Q: How does a small helical binder grip a site where exposed aromatic and aliphatic side chains lie among polar and charged ones? That is the problem posed by this DUF4304 domain-containing protein from Bacteroidota.

The target sequence is: MEKKELASILSEILVPIGFKKKGNYWVVNGTEITKMVNLQKSQFSNCFYINYGYILNTIPLNGLTMHVFGGLGSLDSNENARIKELLNLENSISDEERASGLKKVLIEKLAHKVSSVNTEADVLVELKKQPHLNNIPLVVKRHFHLPE

The starting 93-residue minibinder is: GSMTAEEFYNLVDKKLGEVLEGEELTAEMADKLFDILTEIIKKVSESPEQAAHFVSLVEMRSQLILFQLAQQSPEAKKIFEEALKKFLERIKQ

Here is the predicted structure of the unmutated complex.
């Protein structure tokens, strides 16, 4: 399986929920926020990462790709290892097993999450789940009146 | 003392996030950061499986940093990427 087949799997999940593919990004341009998903190739191997995040439409990006972002993964050891395995194109997993497994993970761990975030208030709820705000851009902290 | 995956990821997030806040990233700074993470993993891991999991959390957060650096500072991205490569190679031993 190659990168373009991974991208096709992402489109199968994201396009039905309103995303449009723009290069290496899938984008929903909402009123208050823009939602993005990105397929990133590793610099070290034929492995991939799926990034997601949000842009607050009324404030500048200042060189950032997104104001608030995360990666597809899990703090559960077994689940994280499975996600990495599905995104590793160097292993011997069949194309059918990879596609089936990745679609399940994308529905459970990505699609539901990004579908639930549609407003600035939703983005703020996501930010407040974080244990600290050290990596949140200053423009975002000031916008929401969060501690610096 | 042991450390949960969430506690460790929060530590990694905080430490690696300093890369995005600093003025100029040097190879020495990036190498020292990963050396600190290596020592923490050795100290808090209770099994080889847990150590491998903690390394994967460092890698996961590092990929987000590389994603952001690609747009802000290609030079810093190269420096960080090389330090990450050394870290991953050393940990396999």
């Amino acid at each position: 399986m190659e990168k373009k087949e991974l991208a096709s799997i992402l489109s199968e999940i994201l396009v039905p929920i309103g995303f449009k593919k723009k290069g290496n990004y899938w984008v929903v341009n909402g009123t208050e926020i823009t939602k993005m998903v990105n397929l990133q190739k590793s610099q070290f191997s034929n492995c991939f990462y799926i990034n997601y995040g949000y842009i607050l439409n009324t404030i500048p990006l200042n060189g950032l790709t997104m104001h608030v972002f995360g990666g597809l993964g899990s703090l559960d050891s077994n689940e994280n290892a499975r996600i990495k395995e599905l995104l590793n194109l160097e292993n011997s997993i069949s194309d059918e097993e990879r596609a089936s497994g990745l679609k399940k993970v994308l529905i459970e761990k990505l699609a539901h999450k990004v579908s639930s975030v549609n407003t600035e208030a939703d983005v703020l709820v996501e930010l407040k789940k974080q244990p600290h705000l050290n990596n949140i851009p200053l423009v975002v902290k000031r916008h929401f009146h969060l501690p610096e | 003392g042991s450390m949960t995956a969430e506690e460790f990821y929060n530590l990694v997030d905080k430490k690696l996030g300093e890369v995005l806040e600093g003025e100029e990233l040097t190879a020495e700074m990036a190498d020292k950061l990963f050396d600190i993470l290596t020592e923490i993993i050795k100290k808090v891991s209770e099994s080889p499986e847990q150590a491998a999991h903690f390394v994967s959390l460092v890698e996961m957060r590092s990929q987000l940093i590389l994603f952001q650096l690609a747009q802000q500072s290609p030079e810093a991205k190269k420096i960080f990427e090389e330090a990450l490569k050394k870290f991953l190679e050393r940990i396999k031993q």

A: It has to cover the greasy patches while giving buried polar groups a partner. Here its third helix crosses the target's strands, while the first and fourth meet loops. All structures and outcomes are computed, with effects taken from comparisons of predicted interfaces rather than measurements.

Q: The binder's H53, in helix 3, hydrogen-bonds to the backbone of target L75 and rests on S77. What is the predicted net effect of H53D?

A: A net loss, so the start remains the working design. No reliable binding arrangement emerges. Aspartate cannot donate a hydrogen bond as histidine can, and its charge may sit badly near target D76.

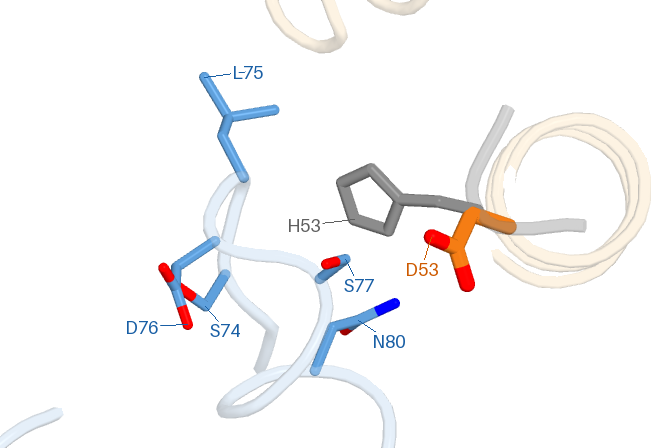
H53D beside target L75, D76 and S77, with the old side chain gray, the new one orange and target residues blue. Each close-up shows one of several predicted models, with close polar atoms joined by dashes; a bond that most other predictions lack is treated as absent in the text.

Q: Is H53F, replacing that same histidine, likely to gain or lose affinity?

A: It is predicted to gain, and becomes the working design. The phenyl ring lies against target L75, D76, S77 and N80. Broader packing apparently outweighs the lost hydrogen bond.

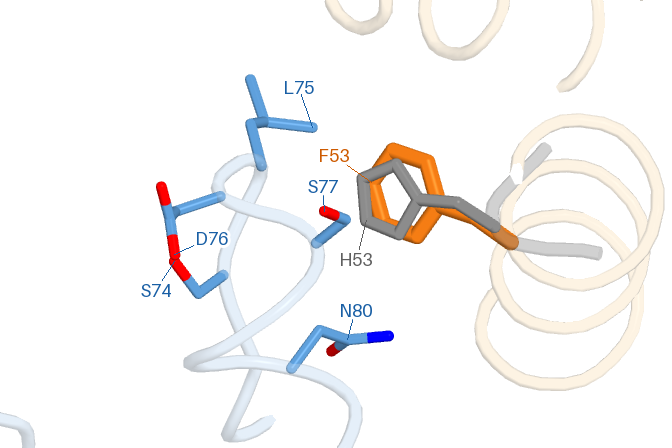
H53F with target L75, D76, S77 and N80.

Q: In binder helix 3, E59 hydrogen-bonds to target Y49 and forms a salt bridge with K84, while Q68 touches target F69. Is E59L with Q68I good or bad for binding?

A: Very bad, by prediction, and the complex becomes uncertain. Leucine cannot make glutamate's polar bonds, a plausible cause, but either substitution could be responsible.

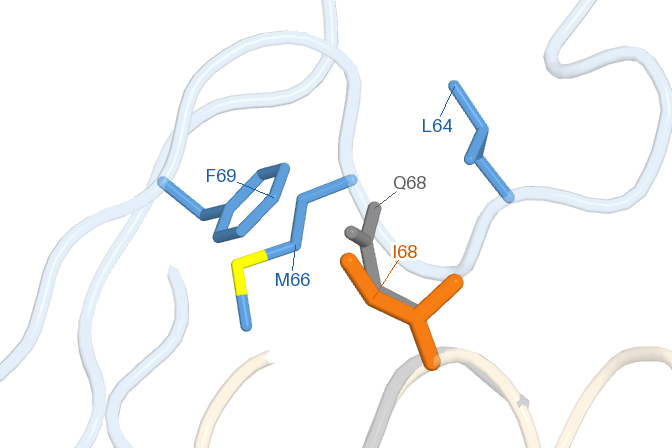
Q68I laid onto the earlier design's pose, near target L64, M66 and F69.

Q: The binder's Y9, in helix 1, leans on target L75. Does Y9L weaken or strengthen binding?

A: Neither; predicted binding is about steady, and tyrosine stays. Leucine only grazes L75, suggesting that the full ring contact is dispensable.

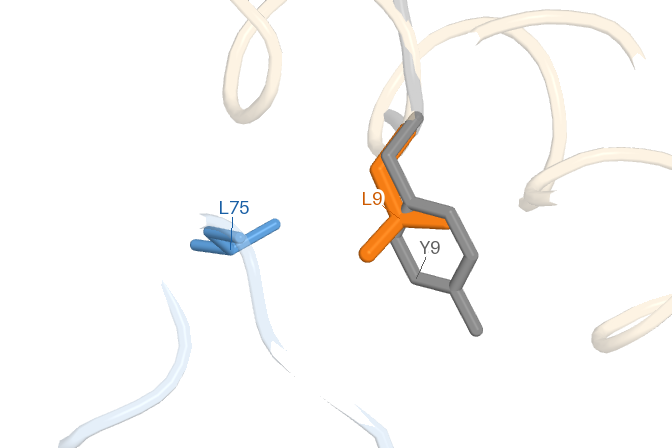
Y9L beside target L75.

Q: The binder's F53 covers target L75, D76, S77 and N80. Would you label F53I a gain, a loss or neutral?

A: A predicted loss. Isoleucine keeps only S77. Binder F67 picks up target Q40, but hydrogen bonds from binder S56, E59 and Q63 to target N80, Y49 and Q40, respectively, disappear. A flat ring probably fits here better than a branched chain.

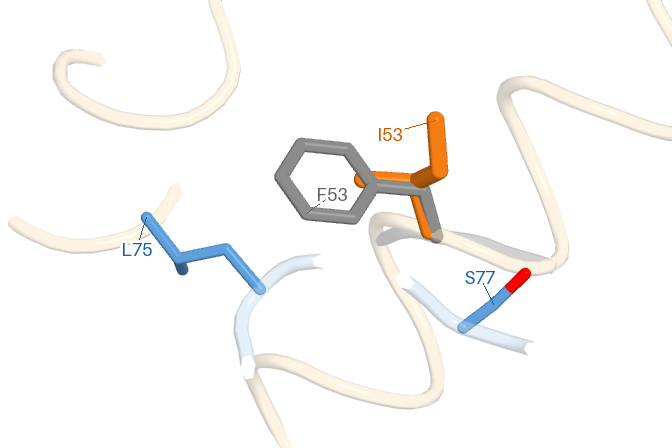
F53I near target L75 and S77, with the old binder laid onto the new pose.

Q: The binder's E18, in helix 1, has no lasting target contact, and Q68 touches target F69. What is the net effect of E18K with Q68M?

A: A predicted net gain, and both enter the working design. K18 also makes no lasting contact, while M68 nestles against target L64, T65 and F69. Flexible, nonpolar methionine plausibly suits this patch, though the credit cannot be divided between the substitutions.

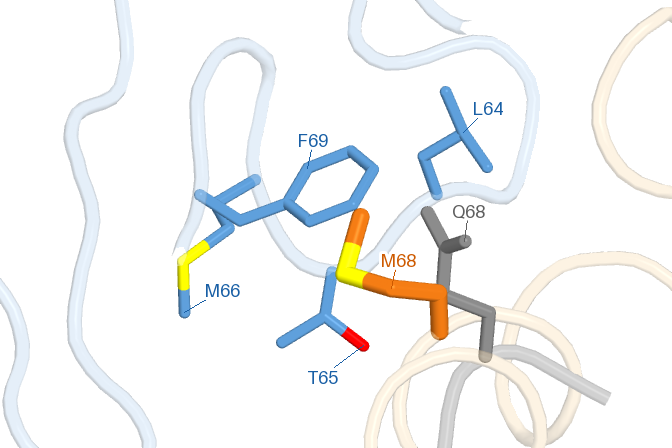
Q68M with target L64, T65, M66 and F69.

Q: The binder's N10, in helix 1, rests against target P131. Is N10A likely to gain or lose affinity?

A: The prediction is a gain, and alanine is carried forward. Its backbone hydrogen-bonds to target H132. Elsewhere, binder L57 meets target L75, binder M60 meets target N80, and binder M68 forms a backbone hydrogen bond with target T65. A small, helix-favoring residue may let the binder settle closer.

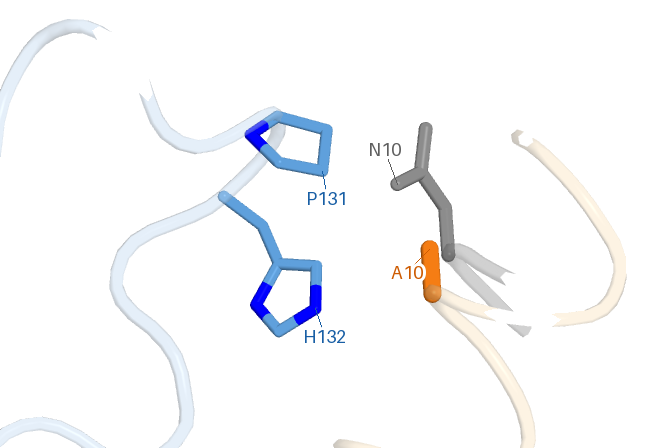
N10A beside target P131 and H132.

Q: Binder K14, in helix 1, touches target N134, and binder F67, in helix 3, sits among target Y25, N38, N51, T65 and M66. Good or bad: K14L with F67I?

A: Very bad in the prediction, with no dependable placement on the target. Isoleucine probably cannot fill the ring's space, although K14L may contribute.

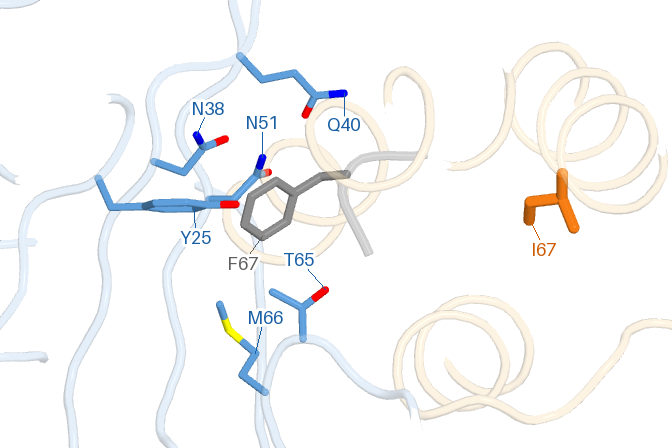
F67I laid onto the earlier design's pose, among target Y25, N38, N51, T65 and M66.

Q: The binder's S56, in helix 3, lies against target K84. Does S56D weaken or strengthen binding?

A: It sharply weakens predicted binding, leaving the arrangement unresolved. Despite the nearby lysine, a carboxylate may be too large or too costly to bury, and it could repel the binder's own E59.

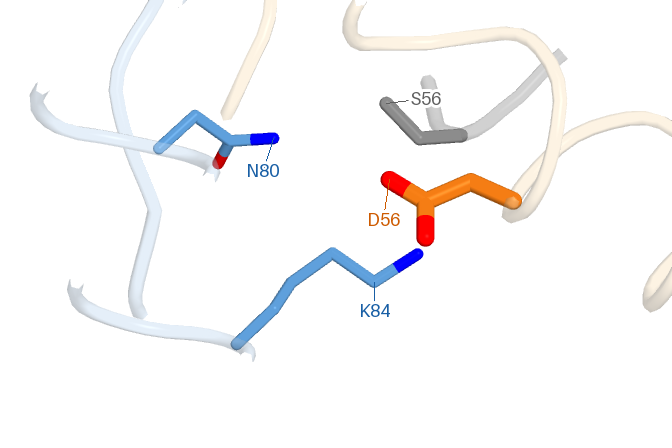
S56D laid onto the earlier design's pose, near target N80 and K84.

Q: Binder M68 now contacts target L64, T65, M66 and F69, with a backbone hydrogen bond to T65. Gain, loss or neutral for M68Y?

A: A large predicted loss, without a convincing complex. A rigid, bulky ring probably cannot follow a contour that accommodates the slimmer methionine or glutamine.

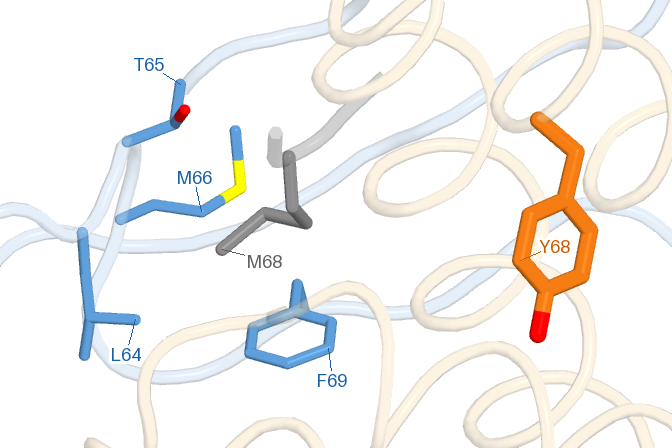
M68Y laid onto the earlier design's pose, near target L64, T65, M66 and F69.

Q: The binder's E6, in helix 1, presses on target L75. What is the net effect of E6K?

A: A large net loss is predicted. Lysine still touches L75, and binder Q71 gains target T65, but the L57 and M60 contacts and the M68 hydrogen bond that came with N10A vanish. Reversing the charge may shift the binder; the local contact does not explain it.

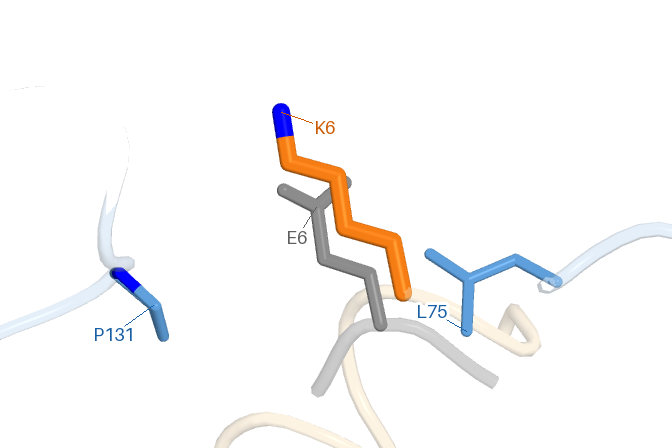
E6K with target L75 and P131.

Q: The binder's R90, in helix 4, has no persistent target contact. Is R90K likely to gain or lose affinity?

A: It is expected to lose a great deal. Lysine makes no steady contact either, yet binder L20, M60 and F67 lose touch with target F69, N80 and T65, respectively. The contacts do not reveal why this distant substitution matters.

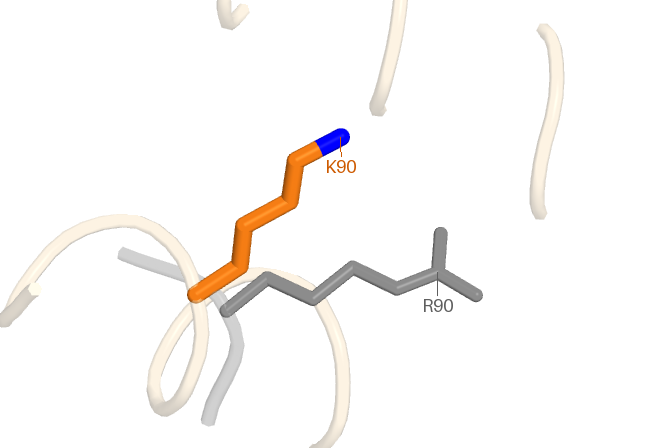
R90K, with no target residue close enough to be drawn.

Q: Binder Y9 leans on target L75, and binder L66, in helix 3, just brushes target Q40 and Q43. Is Y9K with L66A good or bad?

A: Very bad, as modelled, with no trustworthy bound position. Position 9 tolerated leucine earlier but may reject a charge, or alanine may remove support for helix 3. This candidate cannot separate the two.

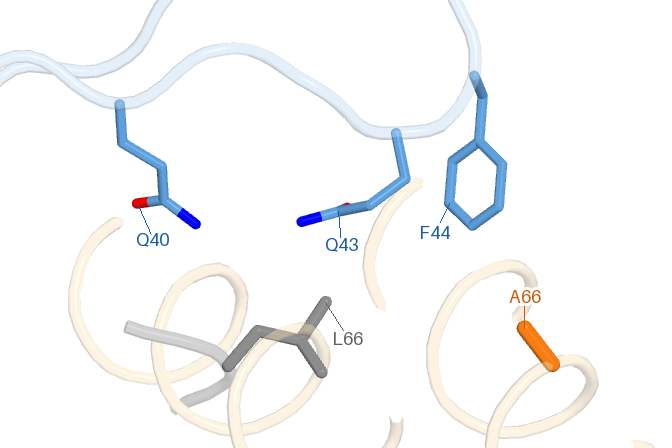
L66A laid onto the earlier design's pose, near target Q40, Q43 and F44.

Q: The backbone of binder A10 hydrogen-bonds to target H132, while binder R90 has no regular partner on the target. Does A10S with R90K weaken or strengthen binding?

A: It greatly weakens computed binding, and the placement is uncertain. R90K alone already costs heavily, so this says little about serine.

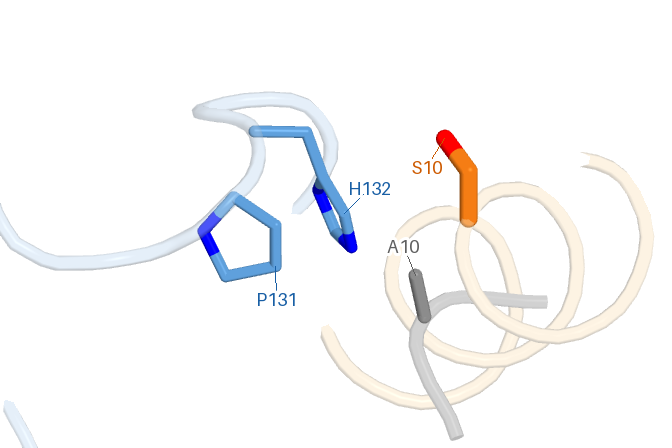
A10S laid onto the earlier design's pose, beside target P131 and H132.

Q: Binder F67 is surrounded by target Y25, N38, N51, T65 and M66. How would you label F67R?

A: A large predicted loss, with no well-defined complex. This time position 67 changes alone. Despite the polar neighbors, the site seems to favor a neutral ring over a flexible, charged chain.

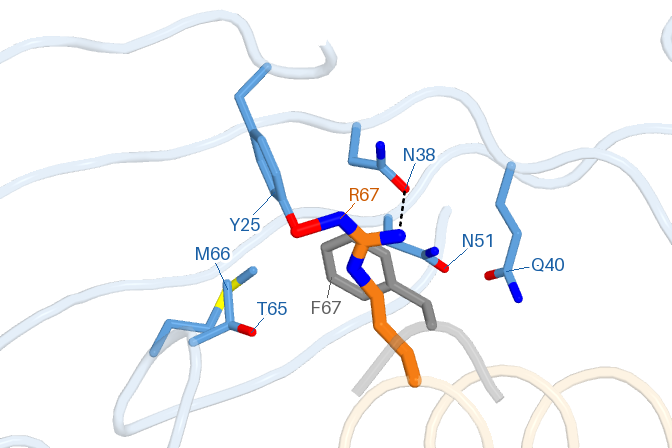
F67R among target Y25, N38, N51, T65 and M66.

Q: Binder D13, in helix 1, hydrogen-bonds to target H132, and binder Q72, in helix 3, touches target G63. What is the net effect of D13N with Q72L?

A: A large predicted net loss, with no credible bound arrangement. Asparagine may be a poorer partner for histidine, or leucine may suit the loop badly; neither is isolated.

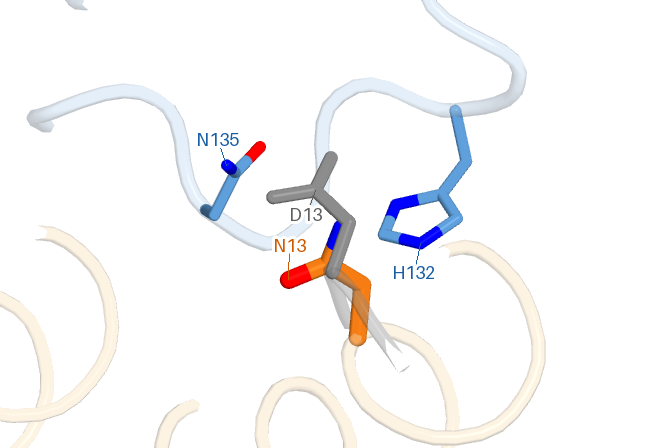
D13N near target H132 and N135.

Q: Which design comes out best overall?

A: The one carrying N10A, E18K, H53F and Q68M. Its predicted binding is far better than the start's, and its modelled interface is confident.

Its sequence is: GSMTAEEFYALVDKKLGKVLEGEELTAEMADKLFDILTEIIKKVSESPEQAAFFVSLVEMRSQLILFMLAQQSPEAKKIFEEALKKFLERIKQ

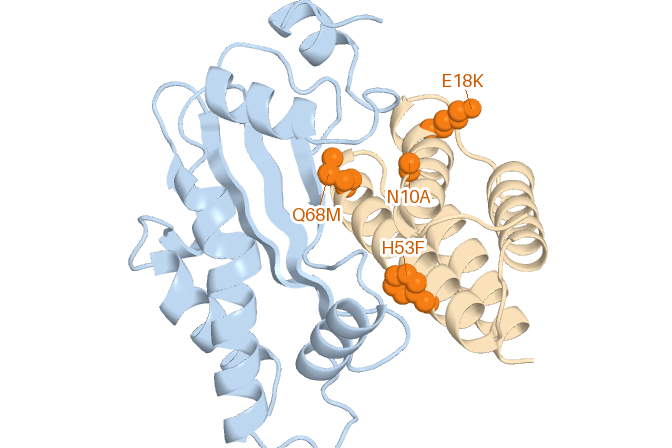
The final complex, with the target pale blue, the binder pale orange and side chains that differ from the start as orange spheres.

Q: What does this target want from a binder?

A: The predictions favor a helix 3 with aromatic rings at 53, against the target's L75 to N80 stretch, and at 67, beside target Y25 and M66. They favor a small neutral residue at 56 and alanine at 10, and probably flexible methionine at 68, which arrived together with K18.

The modelled polar anchors are binder E59 with target Y49 and K84, binder Q63 with target Q40, and binder D13 with target H132, though none is tested alone. Binder E81, L84, K85 and L88 cover target F44 and are never varied.

The predictions disfavor aspartate at 53 or 56, isoleucine at 53, arginine at 67, tyrosine at 68 and lysine at 6. They also favor keeping R90, even though it makes no steady contact with the target.